# Reviewing a minibinder against a Bacteroidota esterase

The site on this Bacteroidota esterase poses a problem of mixed chemistry. Acidic and basic side chains lie among polar loops and aromatic rings, so a binder must cover surface without burying charges or hydrogen-bonding groups that have no partner.

Target sequence: MKYLYSLMILGLLTTIDSNAQQQKKAARKTSTSTTSISSQKTESSPFSIGRTDIIKSNILGESRTLNIYLPDGYHPDSAKTYPVIYLLDGSANEDFLHVAGLTQFLSMTETMPAAIVVGIANVDRKRDYTFPTTIAADIKDYPTTGHSEKFISFIGKELQPYIEKNYKTNVSKMLIGQSLGGLLATEILLKSPVLFNQYMIVSPSLWWDNESLLAKAPELLKSLPATKTKVYVAVGKEGAVMEGDAKKLAETLKTTNLEVHFVYFPEGNHANVLHNALYKGFELFNKKK

Starting binder, 63 residues: MRFENGFQFLRVITAPDGSRWRRLIDERGREYDVNEADLLAFAGDDFSPEAVAAFLEAALAER

Folding the sequences together gives this model.
Amino acid sequence: MKYLYSLMILGLLTTIDSNAQQQKKAARKTSTSTTSISSQKTESSPFSIGRTDIIKSNILGESRTLNIYLPDGYHPDSAKTYPVIYLLDGSANEDFLHVAGLTQFLSMTETMPAAIVVGIANVDRKRDYTFPTTIAADIKDYPTTGHSEKFISFIGKELQPYIEKNYKTNVSKMLIGQSLGGLLATEILLKSPVLFNQYMIVSPSLWWDNESLLAKAPELLKSLPATKTKVYVAVGKEGAVMEGDAKKLAETLKTTNLEVHFVYFPEGNHANVLHNALYKGFELFNKKK
Amino acid sequence: MRFENGFQFLRVITAPDGSRWRRLIDERGREYDVNEADLLAFAGDDFSPEAVAAFLEAALAER
Repeated sequence: MKYLYSLMILGLLTTIDSNAQQQKKAARKTSTSTTSISSQKTESSPFSIGRTDIIKSNILGESRTLNIYLPDGYHPDSAKTYPVIYLLDGSANEDFLHVAGLTQFLSMTETMPAAIVVGIANVDRKRDYTFPTTIAADIKDYPTTGHSEKFISFIGKELQPYIEKNYKTNVSKMLIGQSLGGLLATEILLKSPVLFNQYMIVSPSLWWDNESLLAKAPELLKSLPATKTKVYVAVGKEGAVMEGDAKKLAETLKTTNLEVHFVYFPEGNHANVLHNALYKGFELFNKKK
Repeated sequence: MRFENGFQFLRVITAPDGSRWRRLIDERGREYDVNEADLLAFAGDDFSPEAVAAFLEAALAER
């Protein structure tokens, strides 16, 4: 009983945290009050790289936290528009900070254009990132899974329109996902390909539902729009199933007119591969020729 | 036995209340978030793969 609660709390880890942190900052004294003869006045202000937006999703029936990186020189009154990178697992305590930092670095070196990064914070990651399964063990162990269709609808009907209305965006839309996020990114590519025109799919959990998404991929690709879409698939040294499924996905995608890149990282594992994989993926997508 | 000593530690997730959760992955790619305080209470300071596997097995057996 005690350990069952430890496993069941998973889907609520990322909610409500911004208000508590803001209250802590507000409780800190931000104004100087009394003069101290023994000390010098010190000025301090928040260091900001963007915004945190909370949006109410009618489709999901909940509020969603978005962590938003705005590149240097971003101004809401400018005519300049930016590509948008949508990052799954985009909580501040997950991948948002290191991915935003990577895009800042790569834009400074002119390896890629400056971009807005939208980190999508999790509520119940297993719920949102998986389509339904009939595998009894997985249904028992992960009872909230199987609702990715609603989450994809949220992305297309609520999230993207919100970003496009409130930020200076252009038509370039990238999705980044690792693990279950890689499964979701693959599902979106195959079932709702109009939502994004660039995909970075890292260590995708294609084992889900006896690899059924991978098995369906050739049929789903018959409906692929004739668009200029770039797909990057990467995997580390992560075991025969993960490695083989990622390679098979890339091979299947290469039978189409998509621009497809596949990279294996022999020094990477599931824990550490993402940052290096994205570095390489950004280089490949922006190679001049 | 449902789990073997094939778990890999991925990352720590700090919840808004300050609690620490360890994300683990098994050899088939299944992910588990375990409360660090509960793991400590079960296994002490032993976060070895064997101790983590025993904790997960006990927690899942209670379902």

All structures and outcomes here are computed, by predicting each complex and assessing its interface, and none is measured. The starting binder meets the site mainly through three strands and serves as the first reference. Each variant is built on, and compared with, the best design so far.

## 1. Q8T/P16I/E62I

Q8T/P16I/E62I is predicted to impair binding, so the reference stays. Binder Gln8, on the first strand, packs against and hydrogen-bonds to target Asn269, whereas the shorter threonine makes no stable contact. Positions 16 and 62 lack lasting target contacts before and after. The binder shifts, and its Arg11 loses a salt bridge to target Glu94. Lost reach at position 8 is a plausible cause, though it is not isolated.

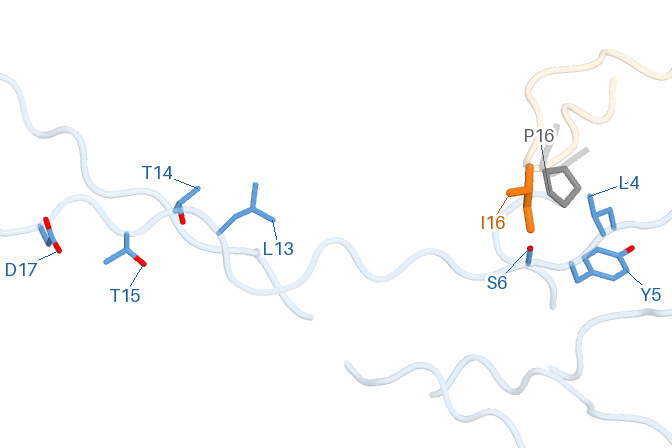
P16I is shown with the old side chain in gray, the new one in orange and target residues, including Leu4, Tyr5 and Leu13, in blue. Here and below, any dashes link polar atoms that lie close in one sampled model; a bond that most other predictions lack is treated as absent in the text.

## 2. L10V

Predicted binding is stronger with L10V, which becomes the reference. On the first strand, valine covers target His270 and Ala271 just as leucine does. Elsewhere, binder Phe3 gains packing on target Glu238, binder Arg28 meets target Val241, and binder Gln8 hydrogen-bonds to the backbone of target His270. Binder Arg63 loses a hydrogen bond to the backbone of target Asp141. The smaller, strand-favoring valine may let its neighbors settle closer.

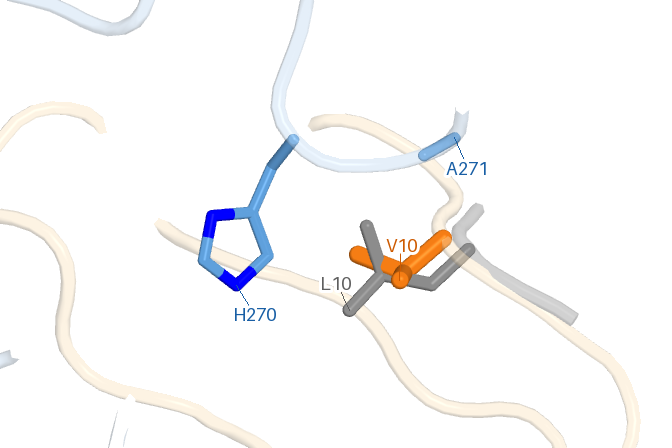
L10V is shown beside target His270 and Ala271.

## 3. Q8L/T14I/V52A

Q8L/T14I/V52A ranks higher and is carried forward. Binder Leu8 trades glutamine's hydrogen bond for packing across target Asn269 and His270. Further along the strand, Ile14 keeps the backbone hydrogen bond to target Asn93 and adds packing against it. Helical position 52 has no stable target contact either way.

The pose shifts, bringing binder Ile13 onto target Glu94 and taking binder Phe3 off target Glu238. Nonpolar side chains can cover the carbon atoms of polar residues, which may explain the gain, but no single mutation can be credited.

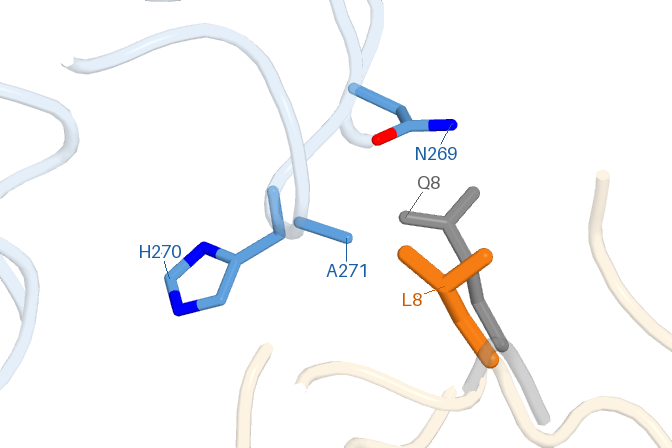
Q8L is shown with target Asn269, His270 and Ala271.

## 4. I13L/L40Y

I13L/L40Y leaves predicted binding about the same and is not kept. Binder Leu13 rests on target Glu94 as isoleucine does, while position 40, in the first helix, forms no lasting target contact. Binder Ile14 loses its packing on target Asn93, apparently at little net cost.

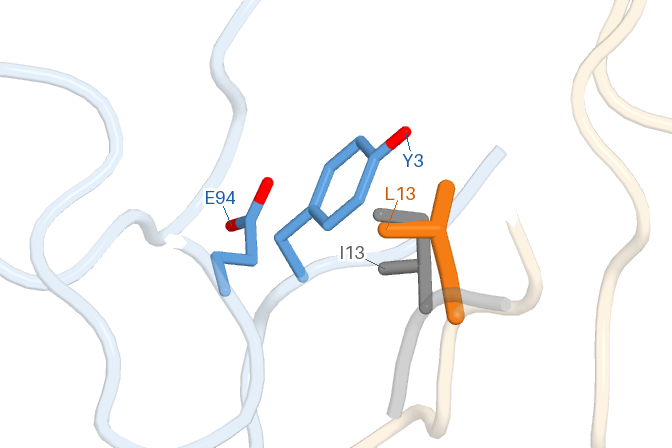
I13L is shown with target Tyr3 and Glu94.

## 5. L8M/R30L/L40I

L8M/R30L/L40I ranks far lower and is dropped. In the reference, binder Arg30 on the third strand forms salt bridges with target Asp138 and Asp141 and lies against Tyr142 and Trp207. Leucine keeps the aromatic contacts and adds target Lys126, but cannot pair with an acid. Binder Met8 only grazes target His270 and Ala271, and position 40 still contributes no stable contact. The binder adopts a different pose, so the lost charge and looser packing may both matter.

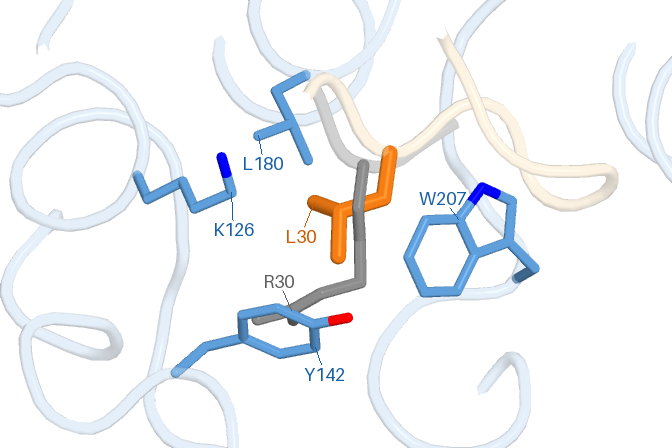
R30L is shown near target Lys126, Tyr142, Leu180 and Trp207, with the old binder superimposed on the new pose.

## 6. P16F/I25W

P16F/I25W is predicted to impair binding, and the reference holds. Binder Ile25, on the second strand, sits against target His270. Tryptophan extends this packing to Ala271 and hydrogen-bonds to Ser179 and His270. Binder Phe16 loses proline's faint contact with target Asn122.

The pose shifts, pulling binder Val10 off target His270 and Ala271, and binder Leu8 off target Asn269. New contacts from binder Arg2 and Phe9 do not make up the difference. The large indole may gain its interactions by displacing the first strand.

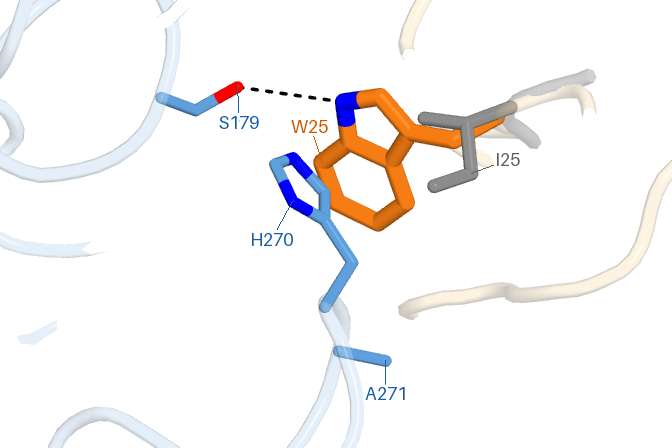
I25W is shown among target Ser179, His270 and Ala271.

## 7. I13V/I25V

I13V/I25V is predicted to improve binding and becomes the reference. Each valine keeps its predecessor's partner: target Glu94 for position 13 and target His270 for position 25. Binder Arg23 regains a salt bridge to Glu94, and binder Glu31 gains a hydrogen bond to His270. Binder Ile14 loses its backbone hydrogen bond to target Asn93, and Glu31 its packing on target Leu180. Trimming the pair may give the charged side chains room to reach their partners.

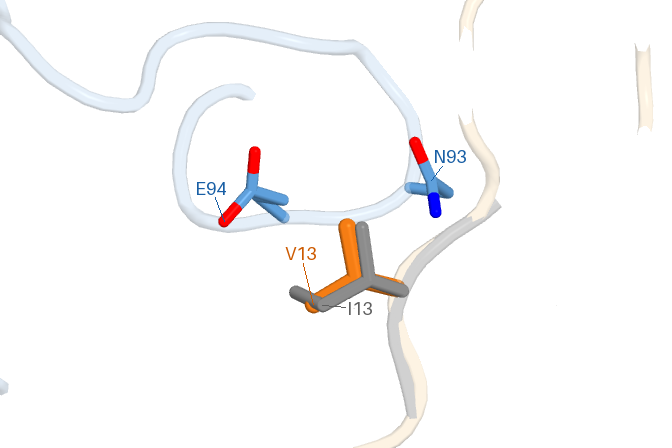
I13V is shown beside target Asn93 and Glu94.

## 8. V13H/I14N/R23W

Predicted binding is much weaker with V13H/I14N/R23W, which is discarded. Binder His13 loses contact with target Glu94, and binder Asn14 merely brushes target Asn93. On the second strand, Trp23 packs against target Arg125 and Ser179. It removes arginine's like-charge approach to Arg125, but also the salt bridge to Glu94.

As the binder shifts, its Arg11 releases Glu94 too, and its Glu31 loses the hydrogen bond to target His270. Abandoning Glu94 probably costs more than relieving the repulsion gains.

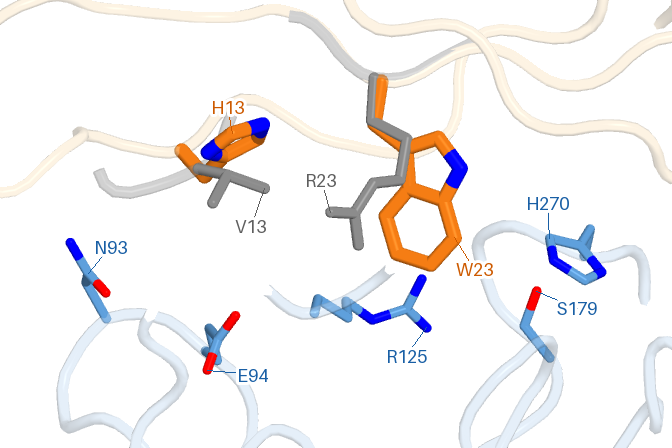
R23W and V13H are shown with target Asn93, Glu94, Arg125, Ser179 and His270.

## 9. V12I

V12I makes no clear difference to predicted binding and is not adopted. Either residue at this first-strand position has only marginal contact with target Asn93, so the added carbon seems to have little to pack against.

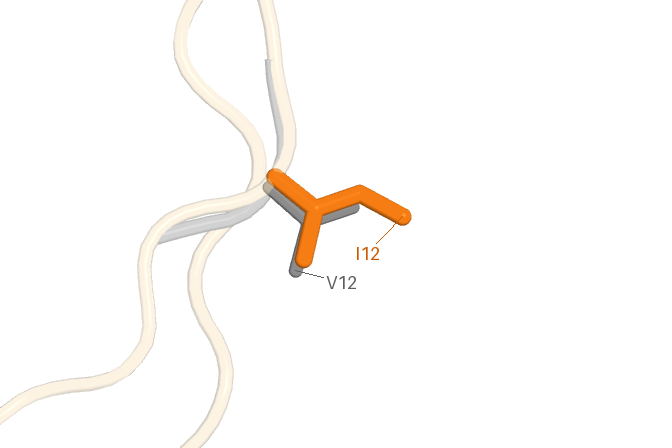
V12I is shown with no target residue close enough to draw.

## 10. R2H/R23Y/R30W

R2H/R23Y/R30W ranks far lower and is set aside. No reliable pose emerges, so its contacts cannot be described. In the reference, binder Arg2 only skims target Glu238, but binder Arg23 and Arg30 pair with target Glu94 and Asp138, respectively. Neutral aromatic rings cannot replace those salt bridges, a likely but unisolated cause.

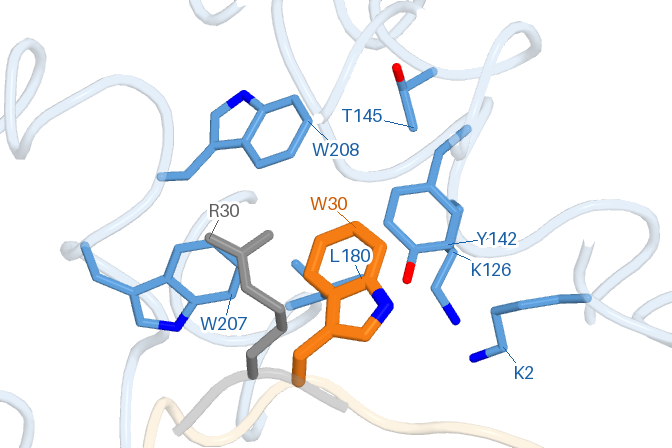
R30W is shown with target residues including Lys126, Tyr142, Leu180 and Trp207.

## 11. E31A

E31A alone is predicted to impair binding severely, so glutamate stays. On the third strand, binder Glu31 forms a salt bridge with target Arg125 and hydrogen-bonds to Ser179 and His270. Alanine retains only the backbone hydrogen bond to target Tyr142. Binder Arg11 and Arg23 also lose their salt bridges to target Glu94, and binder Arg28 leaves target Val241. The carboxylate appears to hold the wider interface in register.

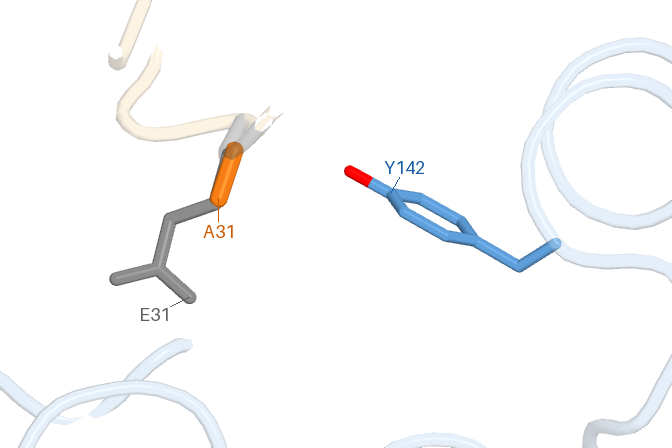
E31A is shown with target Tyr142, the old binder being overlaid on the new pose.

## 12. V10P/R28K

With V10P/R28K, predicted binding is far weaker, and the reference stands. Binder Pro10 keeps target Ala271 but loses His270. In the loop, Lys28 gives up arginine's packing on target Val241 for glancing contacts with Trp207 and Met242.

The pose shifts: binder Arg11 loses target Glu94 while gaining contacts with Asp95 and Gln178, and binder Leu8 and Ile14 lose packing. Proline lacks a backbone NH and may distort the first strand, though lysine could share the blame.

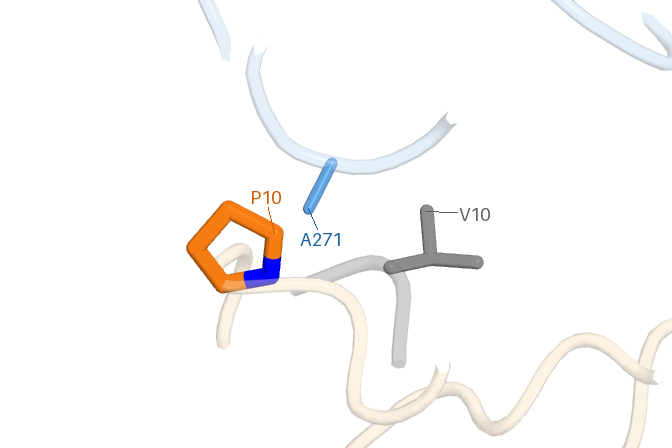
V10P is shown near target Ala271, with the old binder placed on the new pose.

## 13. R28L/G29Y/Y32F

R28L/G29Y/Y32F ranks much lower and is not retained. Its placement is too uncertain to assign contacts. In the reference, binder Arg28 lies on target Val241, binder Gly29 makes a backbone hydrogen bond to target Trp207, and binder Tyr32 lightly touches target Tyr142. Glycine permits close approach and unusual backbone angles, so tyrosine may not fit at the start of the third strand, although that remains an inference.

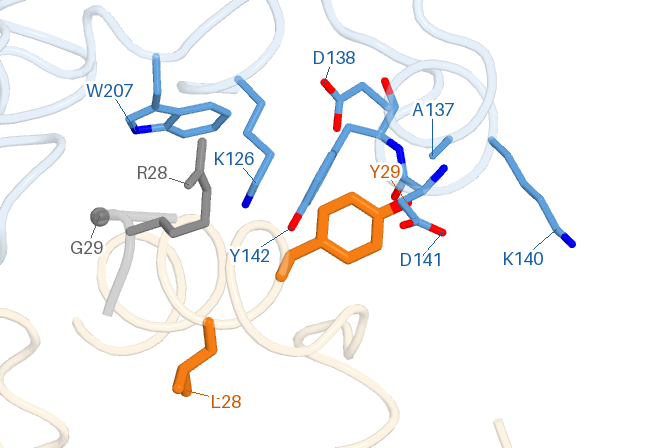
G29Y and R28L are shown near target Asp138, Tyr142 and Trp207, with the variant laid onto the reference pose.

## 14. R28N

R28N ranks about level with the reference and is not carried forward. Asparagine in this binder loop packs against target Val241 as arginine does, suggesting that the contact needs neither length nor positive charge.

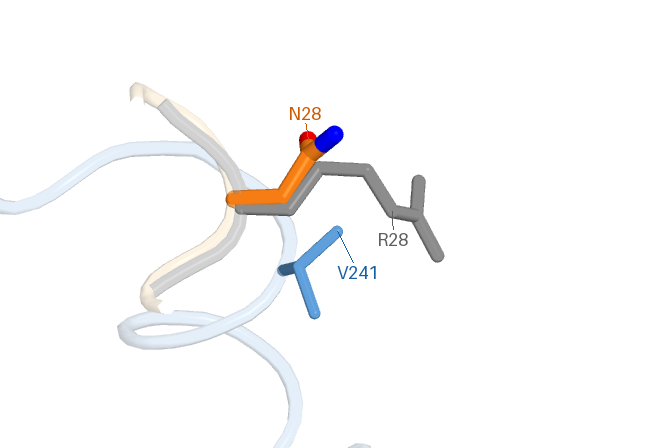
R28N is shown beside target Val241.

## What this target wants from a binder

The best design is variant 7, which carries Q8L/L10V/I13V/T14I/I25V/V52A. It ranks far higher than the start, and its interface is predicted with confidence.

Best sequence: MRFENGFLFVRVVIAPDGSRWRRLVDERGREYDVNEADLLAFAGDDFSPEAAAAFLEAALAER

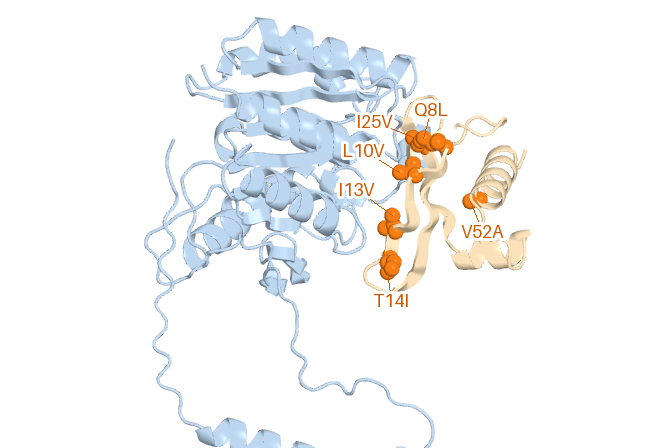
The whole complex is shown with the target in pale blue, the binder in pale orange and the side chains that differ from the start as orange spheres.

The predictions favor a binder that matches the site's charges. The clearest case is binder Glu31, whose carboxylate engages target Arg125, Ser179 and His270. Binder Arg11 pairs with target Glu94 and Asp95, Arg23 with Glu94, and Arg30 with Asp138. Every variant replacing Arg23 or Arg30 ranks far lower, though always alongside other mutations.

Around these charges, the predictions favor modest aliphatic side chains. Binder Leu8, Val10 and Val25 cover target Asn269, His270 and Ala271, while binder Val13 and Ile14 rest on target Glu94 and Asn93. Only Val10's benefit is isolated. Binder Gly29 is worth keeping for its backbone bond to target Trp207, whereas position 12 tolerates isoleucine and position 28 asparagine.

Above all, the predictions argue against removing the carboxylate at binder position 31. More tentatively, they disfavor neutral replacements for Arg23 and Arg30, bulky rings at 25 or 29, polar residues at 13 and 14, and proline at 10.